# Substitutions in a nanobody directed at a TrmH family RNA methyltransferase

The surface covered by this nanobody consisted mostly of loops, together with a short stretch of helix and part of a strand. It belonged to a TrmH family RNA methyltransferase from Chlamydiia, and the sequence shown may represent a single domain.

Target sequence: MFSERKFASLPYRKKHQLAGRHLQNLHEKGLQIDDDYRKMETHLTLAPLSSDFESLSDRFHLHMKEGAVSLMEHYYLVKQCDRLSTTPYLPITLYLEDLRSSFNVGSILRTVEAFRLGSVVFSEETPASDHPKVIKTSMGTAKSVPSRVGELSSLPRPWIALETAPTAPSLFTFSFPPTFSLLLGNEARGLKRSTIQQADCLLQIPLCGSKNSLNVASALAIAGAFIKNQLRSD

Starting nanobody (VHH): QLQLVESGGGLVQAGGSMRLSCAASRNADFNSIGWHRQAPGKQRELVAKILLGEPFYADSVKGRFTISRDNTKNTVYLQMNSLKVEDTAVYYCAAWERSGSGPYWGQGTQVTVSS

Structure prediction before any mutation:
Amino acid sequence: MFSERKFASLPYRKKHQLAGRHLQNLHEKGLQIDDDYRKMETHLTLAPLSSDFESLSDRFHLHMKEGAVSLMEHYYLVKQCDRLSTTPYLPITLYLEDLRSSFNVGSILRTVEAFRLGSVVFSEETPASDHPKVIKTSMGTAKSVPSRVGELSSLPRPWIALETAPTAPSLFTFSFPPTFSLLLGNEARGLKRSTIQQADCLLQIPLCGSKNSLNVASALAIAGAFIKNQLRSD
Amino acid sequence: QLQLVESGGGLVQAGGSMRLSCAASRNADFNSIGWHRQAPGKQRELVAKILLGEPFYADSVKGRFTISRDNTKNTVYLQMNSLKVEDTAVYYCAAWERSGSGPYWGQGTQVTVSS
């Protein structure tokens, strides 16, 4: 419950953090700018916000900047143009082995939903789709993507490991079967050696820069786009 | 289409040796190629494979079995030494090409180890 007196007593940065989160909540719920936000505006000596999305987005970024929230921690406002999809998920299983970052997991789930890539299996150590930070970072897709916690042994064959290995063939020349499991590894060490040895195939995304690996969410985005394009349903 | 044909199975006494062969119908570049087996009443299990040139063995056969490849004959071998009754199974060759084509399975060859 908003208290104008309590808000007025907050430090400058906290006022902006609260105001920015309040705007984000209104936007995510499809609600109009409310009286509580208008009071926050007045206390912060800001011009009355207009209701168009560009003004809302600019004001939100102002609040995050003045609240000293880093760019990497910013919540992006997304236009309210989501649509219903009835496209079935591909018969592909994605195994997330010991991922540590709920941000990476949420980003992966958003990608899986966007391309209807398949279902997701979380190892015991991976933050799963019921984790609050995963729900937030997936933009709600954690609830719609088919998923479970499960062991490596429960995955349907073939197992295709996406890993940094100089002798592995390129993702971009690989012909995917219509059904398979794609294995994705830990942010620091990749897949366990025992997991790699049990895989039916190894693949890499060839890199030509100075770094020897990609962020796992980025690797999935690249692989997912390629797989969807190659296996496109009629 | 790649075809795999197993040969070399049969009856052998416990403690004996046998070599299985898997001939590929063409010269192919493999992501993985190897051997699985299925004993009566059991699920098919990996025995040995070559994954991007590196051999891997199930724990039950380490030190007794050796997988090798002769690229000039498009053939993969499984040398089985110190055979046990527990090694009795149908042995299947399986392969996956580097291009992603596969999996390809042979029809299997019976290995029977008698006491």

All structures and effects on binding were computed by a predictive model, and none was measured. Residues are numbered sequentially along each chain, without an antibody numbering scheme.

At the start, the binder's first complementarity-determining region (CDR1) lay against target D200, C201 and L202. CDR2 met target A168, Q197, A199 and L202, while CDR3 reached the loops bearing target P158, P169 and S175. Each mutant was compared with the parent sequence, meaning the best design up to that point.

## 1. S101->G

The CDR3 substitution S101->G gave a better predicted binder and was carried forward. Neither serine nor glycine stayed in contact with the target, although binder L51 gained a contact with target I196. Glycine may have let the loop settle differently, but the local contacts did not explain the gain.

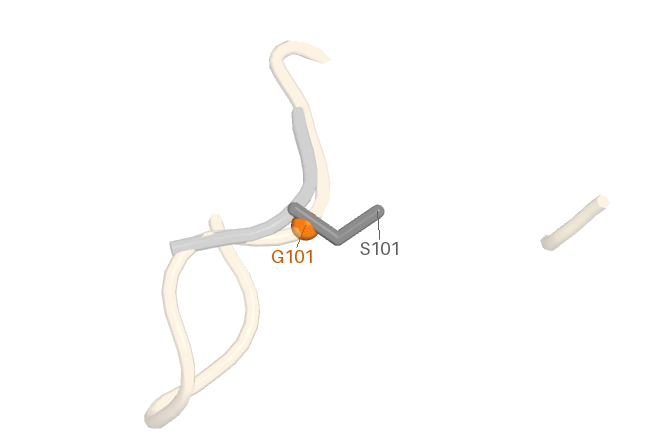
The site of S101->G, with the old side chain gray and the new orange; target residues, blue in close-ups, are too distant to appear here. These views use one predicted model apiece and draw its polar contacts as dashes; the text counts only contacts that most of the models share.

## 2. R98->T + S99->I

The mutant R98->T + S99->I underperformed in silico and was dropped. In CDR3, T98 still lay against target P169 but lacked arginine's hydrogen bond to the target T167 backbone. Binder I99 only grazed target T173, F174 and S175, and the main-chain hydrogen bond to S175 disappeared. Either lost bond could have contributed.

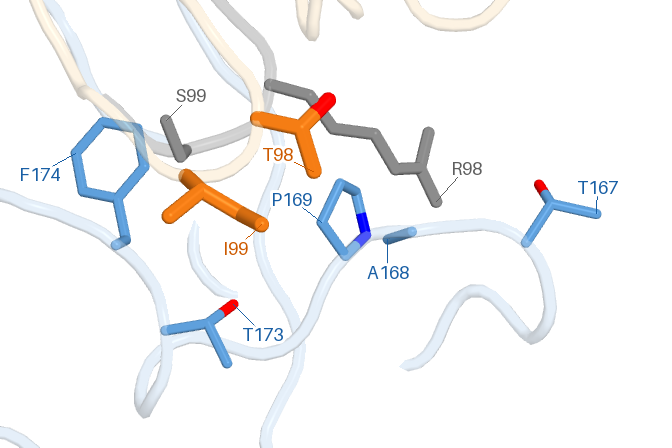
R98->T + S99->I beside target T167, A168, P169, T173 and F174.

## 3. N31->D

In CDR1, N31->D was predicted to be very harmful. Asparagine had rested against target C201 and hydrogen-bonded to the target L202 backbone, whereas the mutant could not be placed reliably. Aspartate is similar in size but charged, and its side chain cannot donate a hydrogen bond, which suggested that the amide mattered.

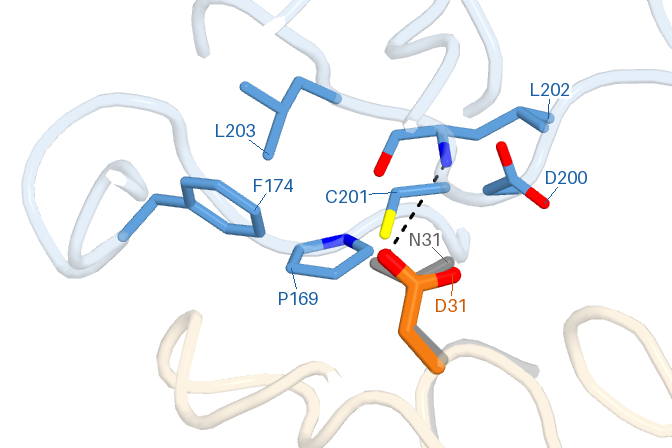
N31->D with target P169, F174 and D200 through L203.

## 4. W96->F

With W96->F in CDR3, the mutant outperformed the parent sequence in silico and replaced it. Phenylalanine preserved tryptophan's contacts with target P158, D200 and C201 while giving up the one with P177. The smaller ring may have fitted this patch more easily.

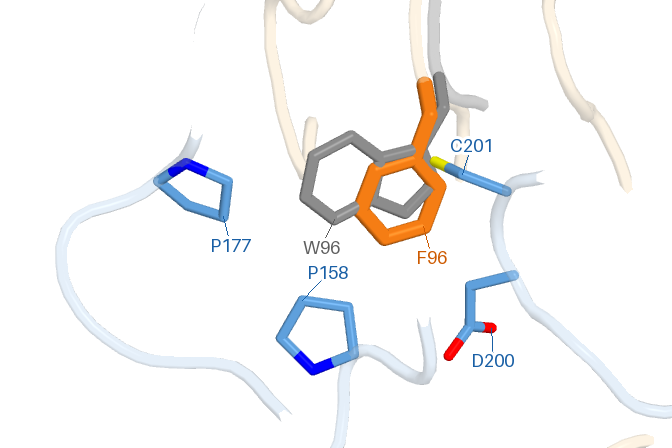
W96->F among target P158, P177, D200 and C201.

## 5. K49->N + G100->F

Together, K49->N + G100->F were predicted to be harmless, but brought no gain and were not kept. In CDR2, K49 had hydrogen-bonded to the backbone of target Q197, Q198 and A199; asparagine reached only A199. In CDR3, F100 merely brushed target S175. Removing a positive charge near target R157, along with new contacts from binder L46 and F96, may have offset the lost bonds.

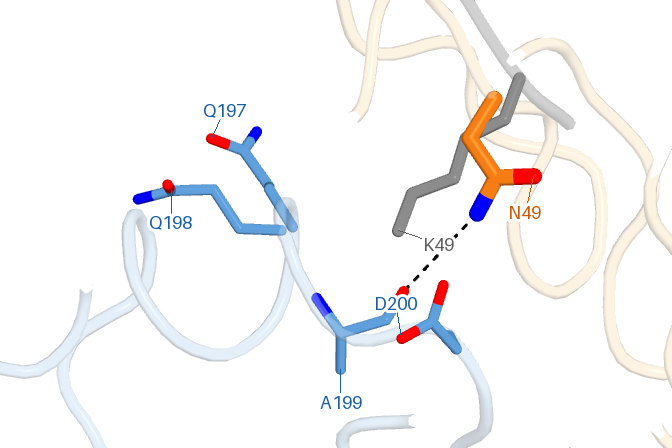
K49->N beside target Q197, Q198, A199 and D200.

## 6. N31->F

A far poorer predicted binder resulted from N31->F. No dependable arrangement of the complex emerged, so no new contacts could be assigned. A phenyl ring cannot reproduce asparagine's hydrogen bond to the target L202 backbone, and it may also have been too bulky beside target C201.

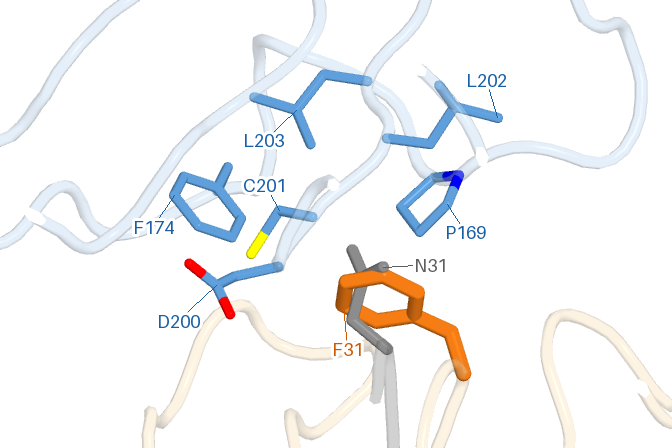
N31->F near target P169, F174, C201 and L202.

## 7. S32->H

The CDR1 mutant S32->H underperformed severely in silico. Histidine retained serine's hydrogen bond to the target D200 backbone and also pressed against that residue, while binder L52 lost contact with target P169. Crowding by the ring was plausible, although these modest changes did not explain the size of the drop.

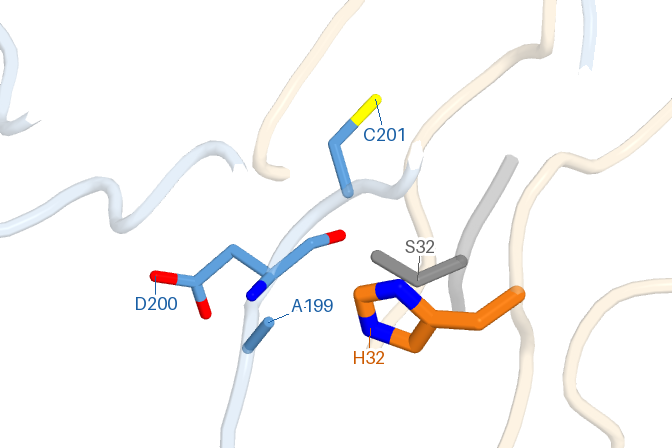
S32->H next to target A199, D200 and C201.

## 8. F96->N

F96->N left predicted binding about level, and the parent sequence kept phenylalanine. Asparagine maintained the contact with target C201 but not those with P158 and D200, and binder L52 parted from target P169. In possible compensation, binder P103 met target P158, and binder G101 formed a main-chain hydrogen bond with target S175. An aromatic ring thus appeared dispensable here.

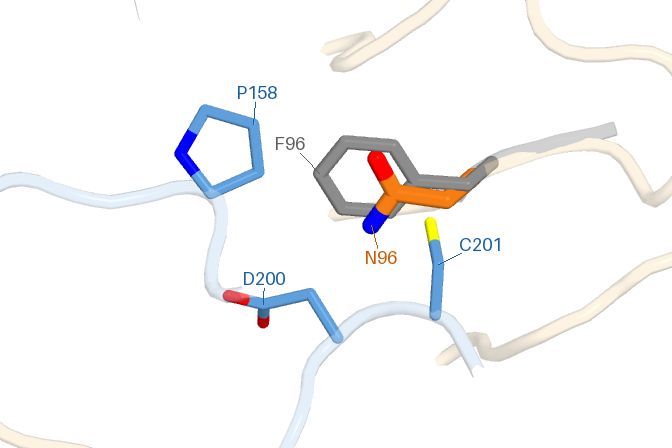
F96->N with target P158, D200 and C201.

## 9. E97->K + G100->Q

The CDR3 pair E97->K + G100->Q was predicted to be harmful. Before and after, both positions only skimmed the target loop around F174 and S175. Binder L46 and P103 gained contacts with target R157 and P177, respectively, so the contacts offered no clear cause. The charge reversal could not be separated from the loss of glycine.

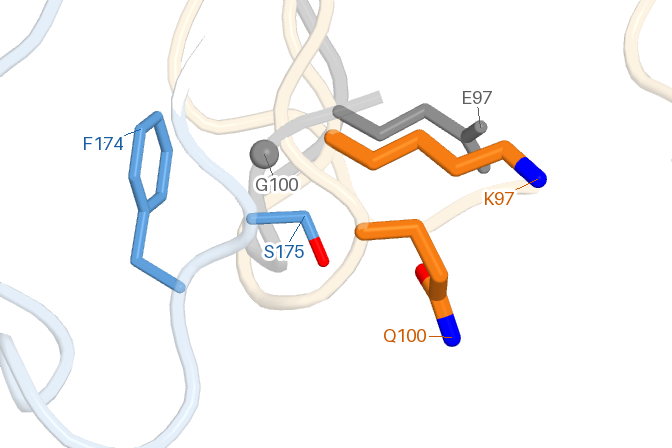
E97->K + G100->Q near target F174 and S175.

## 10. S99->G

In silico, S99->G performed about as well as the parent sequence, which was retained. Glycine made the same hydrogen bond with target S175 as serine had. Because that bond joined the two backbones, the serine side chain apparently added little.

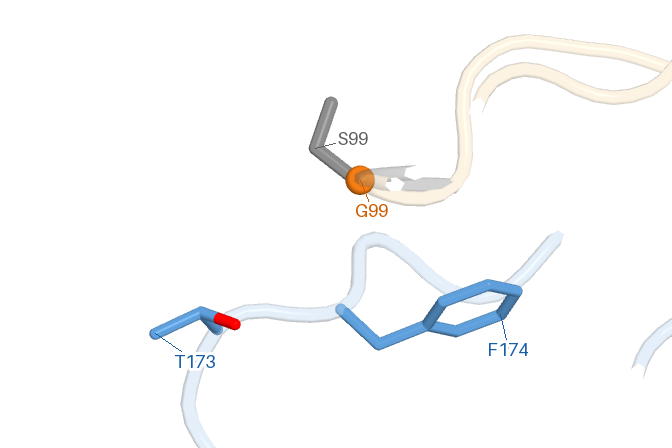
S99->G alongside target T173 and F174.

## 11. G100->Y

G100->Y made the nanobody a poorer predicted binder. Glycine had lightly touched target F174 and S175, and tyrosine made only glancing contact with S175. New contacts from binder F96 to target F174 and from binder P103 to target P177 did not rescue it. Lost flexibility may have carried a cost, although phenylalanine here had been tolerated alongside K49->N.

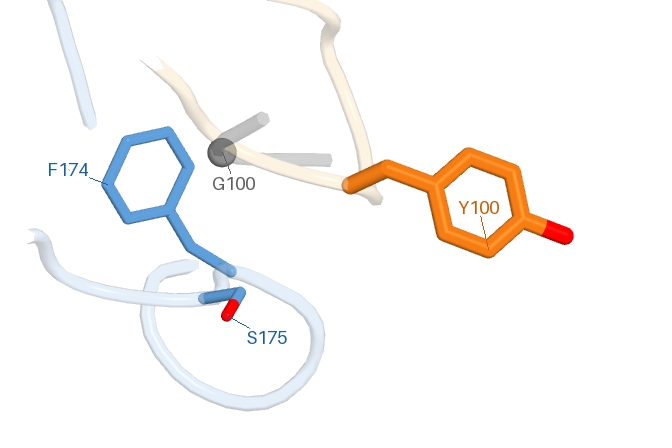
G100->Y beside target F174 and S175.

## 12. K49->Y

The mutant K49->Y underperformed in silico. Tyrosine leaned on target D200 and hydrogen-bonded to it, but gave up lysine's bonds to the backbone of target Q197, Q198 and A199. Backbone carbonyls at a helix end suit a flexible, positively charged donor, and here those bonds seemed to outweigh any relief of repulsion from target R157.

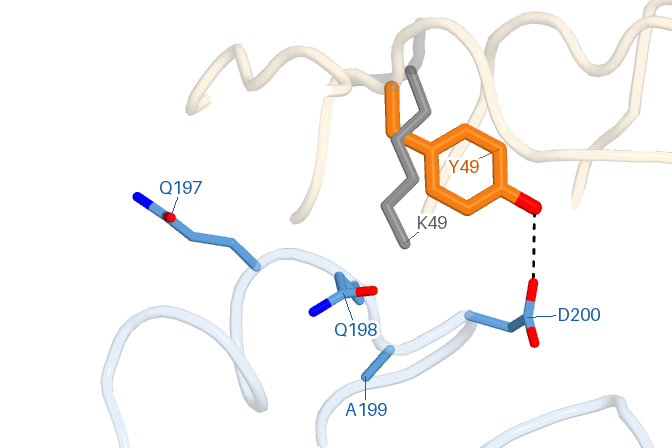
K49->Y with target Q197 through D200.

## 13. N31->I + F96->H

Combining N31->I + F96->H produced a much poorer predicted binder. Its position on the target was too uncertain to show what became of the parent's contacts around target P158, C201 and L202. Isoleucine's lack of a side-chain donor fitted the earlier results at binder position 31, but a contribution from histidine could not be excluded.

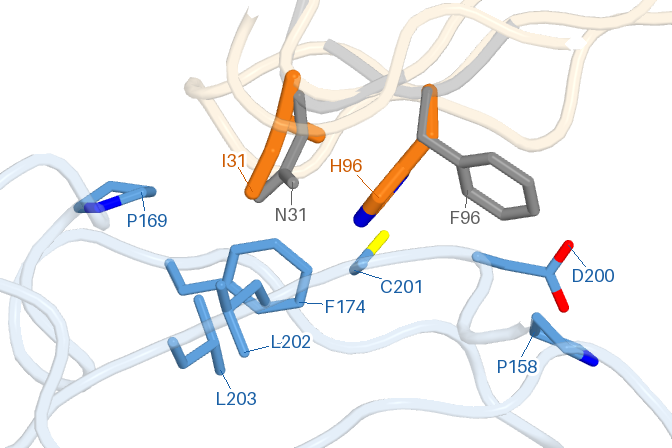
N31->I + F96->H laid onto the parent's pose, near target P158, P169, F174 and D200 through L203.

## 14. F56->Y

The CDR2 substitution F56->Y was predicted to be neutral and was not adopted. Both rings lay against target Q197 and Q198, and the added hydroxyl gained no hydrogen bond to the target. The shared aromatic face probably supplied the contact.

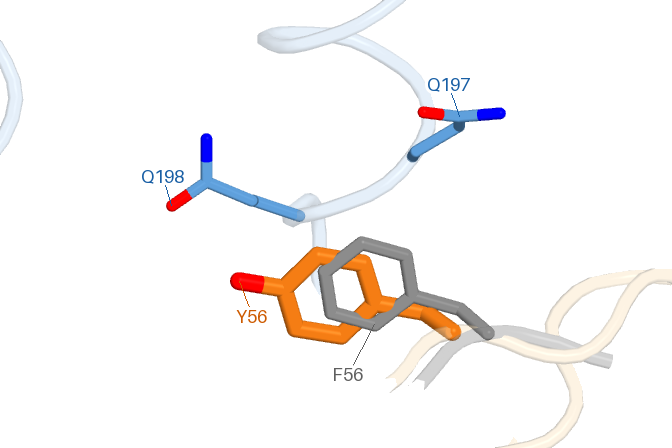
F56->Y against target Q197 and Q198.

## 15. N31->Q + L52->T

N31->Q + L52->T was predicted to be helpful, and both substitutions were kept. Glutamine preserved the hydrogen bond to the target L202 backbone and the contact with C201, while adding packing against target P169 and L202. In CDR2, leucine had touched target A168, P169 and L202, whereas threonine made no lasting contact.

Binder K49 gained a salt bridge with target D200 and lost its bond to the target Q197 backbone. Binder S32 and L46 added packing against target D200 and Q198, respectively. The longer amide may have taken over part of leucine's role, but neither substitution was tested alone.

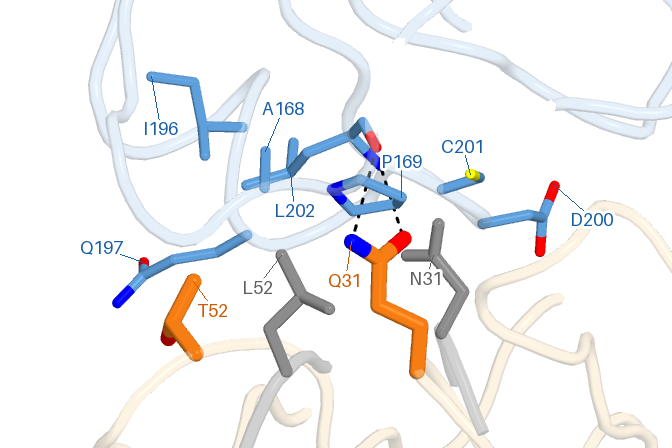
N31->Q + L52->T among target A168, P169, I196, Q197, D200, C201 and L202.

## The resulting design

The best design carried N31->Q + L52->T + W96->F + S101->G. It was a far better predicted binder than the starting nanobody, and its interface was modelled with confidence.

Final sequence: QLQLVESGGGLVQAGGSMRLSCAASRNADFQSIGWHRQAPGKQRELVAKILTGEPFYADSVKGRFTISRDNTKNTVYLQMNSLKVEDTAVYYCAAFERSGGGPYWGQGTQVTVSS

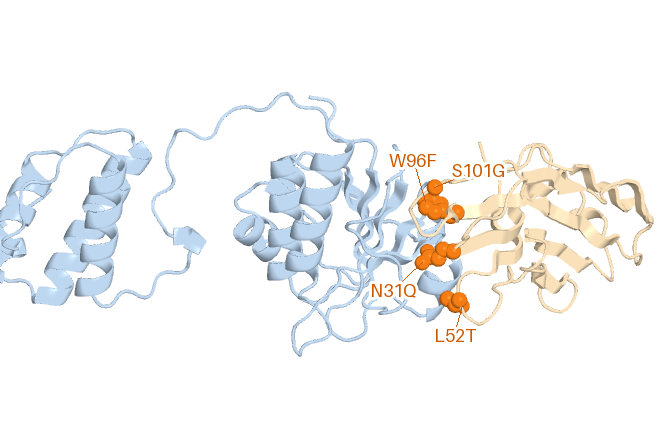
The final complex, with the target pale blue, the binder pale orange and side chains that differ from the start as orange spheres.

The predictions favored a binder that hydrogen-bonded to the target's exposed backbone: binder Q31 to target L202, S32 to D200, K49 to Q198 and A199, R98 to T167, and the main chain of S99 to S175. They preferred a neutral amide at binder position 31, a small side chain at 32 and lysine over tyrosine at 49, and accepted serine or glycine at 99.

Packing surrounded these bonds. Binder L51 covered target A199 and L202, and either phenylalanine or tyrosine at binder position 56 suited target Q197 and Q198. At binder position 96, facing target P158 and C201, phenylalanine was favored over tryptophan, and asparagine did about as well as phenylalanine.

The predictions argued most strongly against aspartate or phenylalanine at binder position 31 and histidine at 32. They also disfavored tyrosine at 100 and the CDR3 change that gave up the hydrogen bonds to the target's backbone.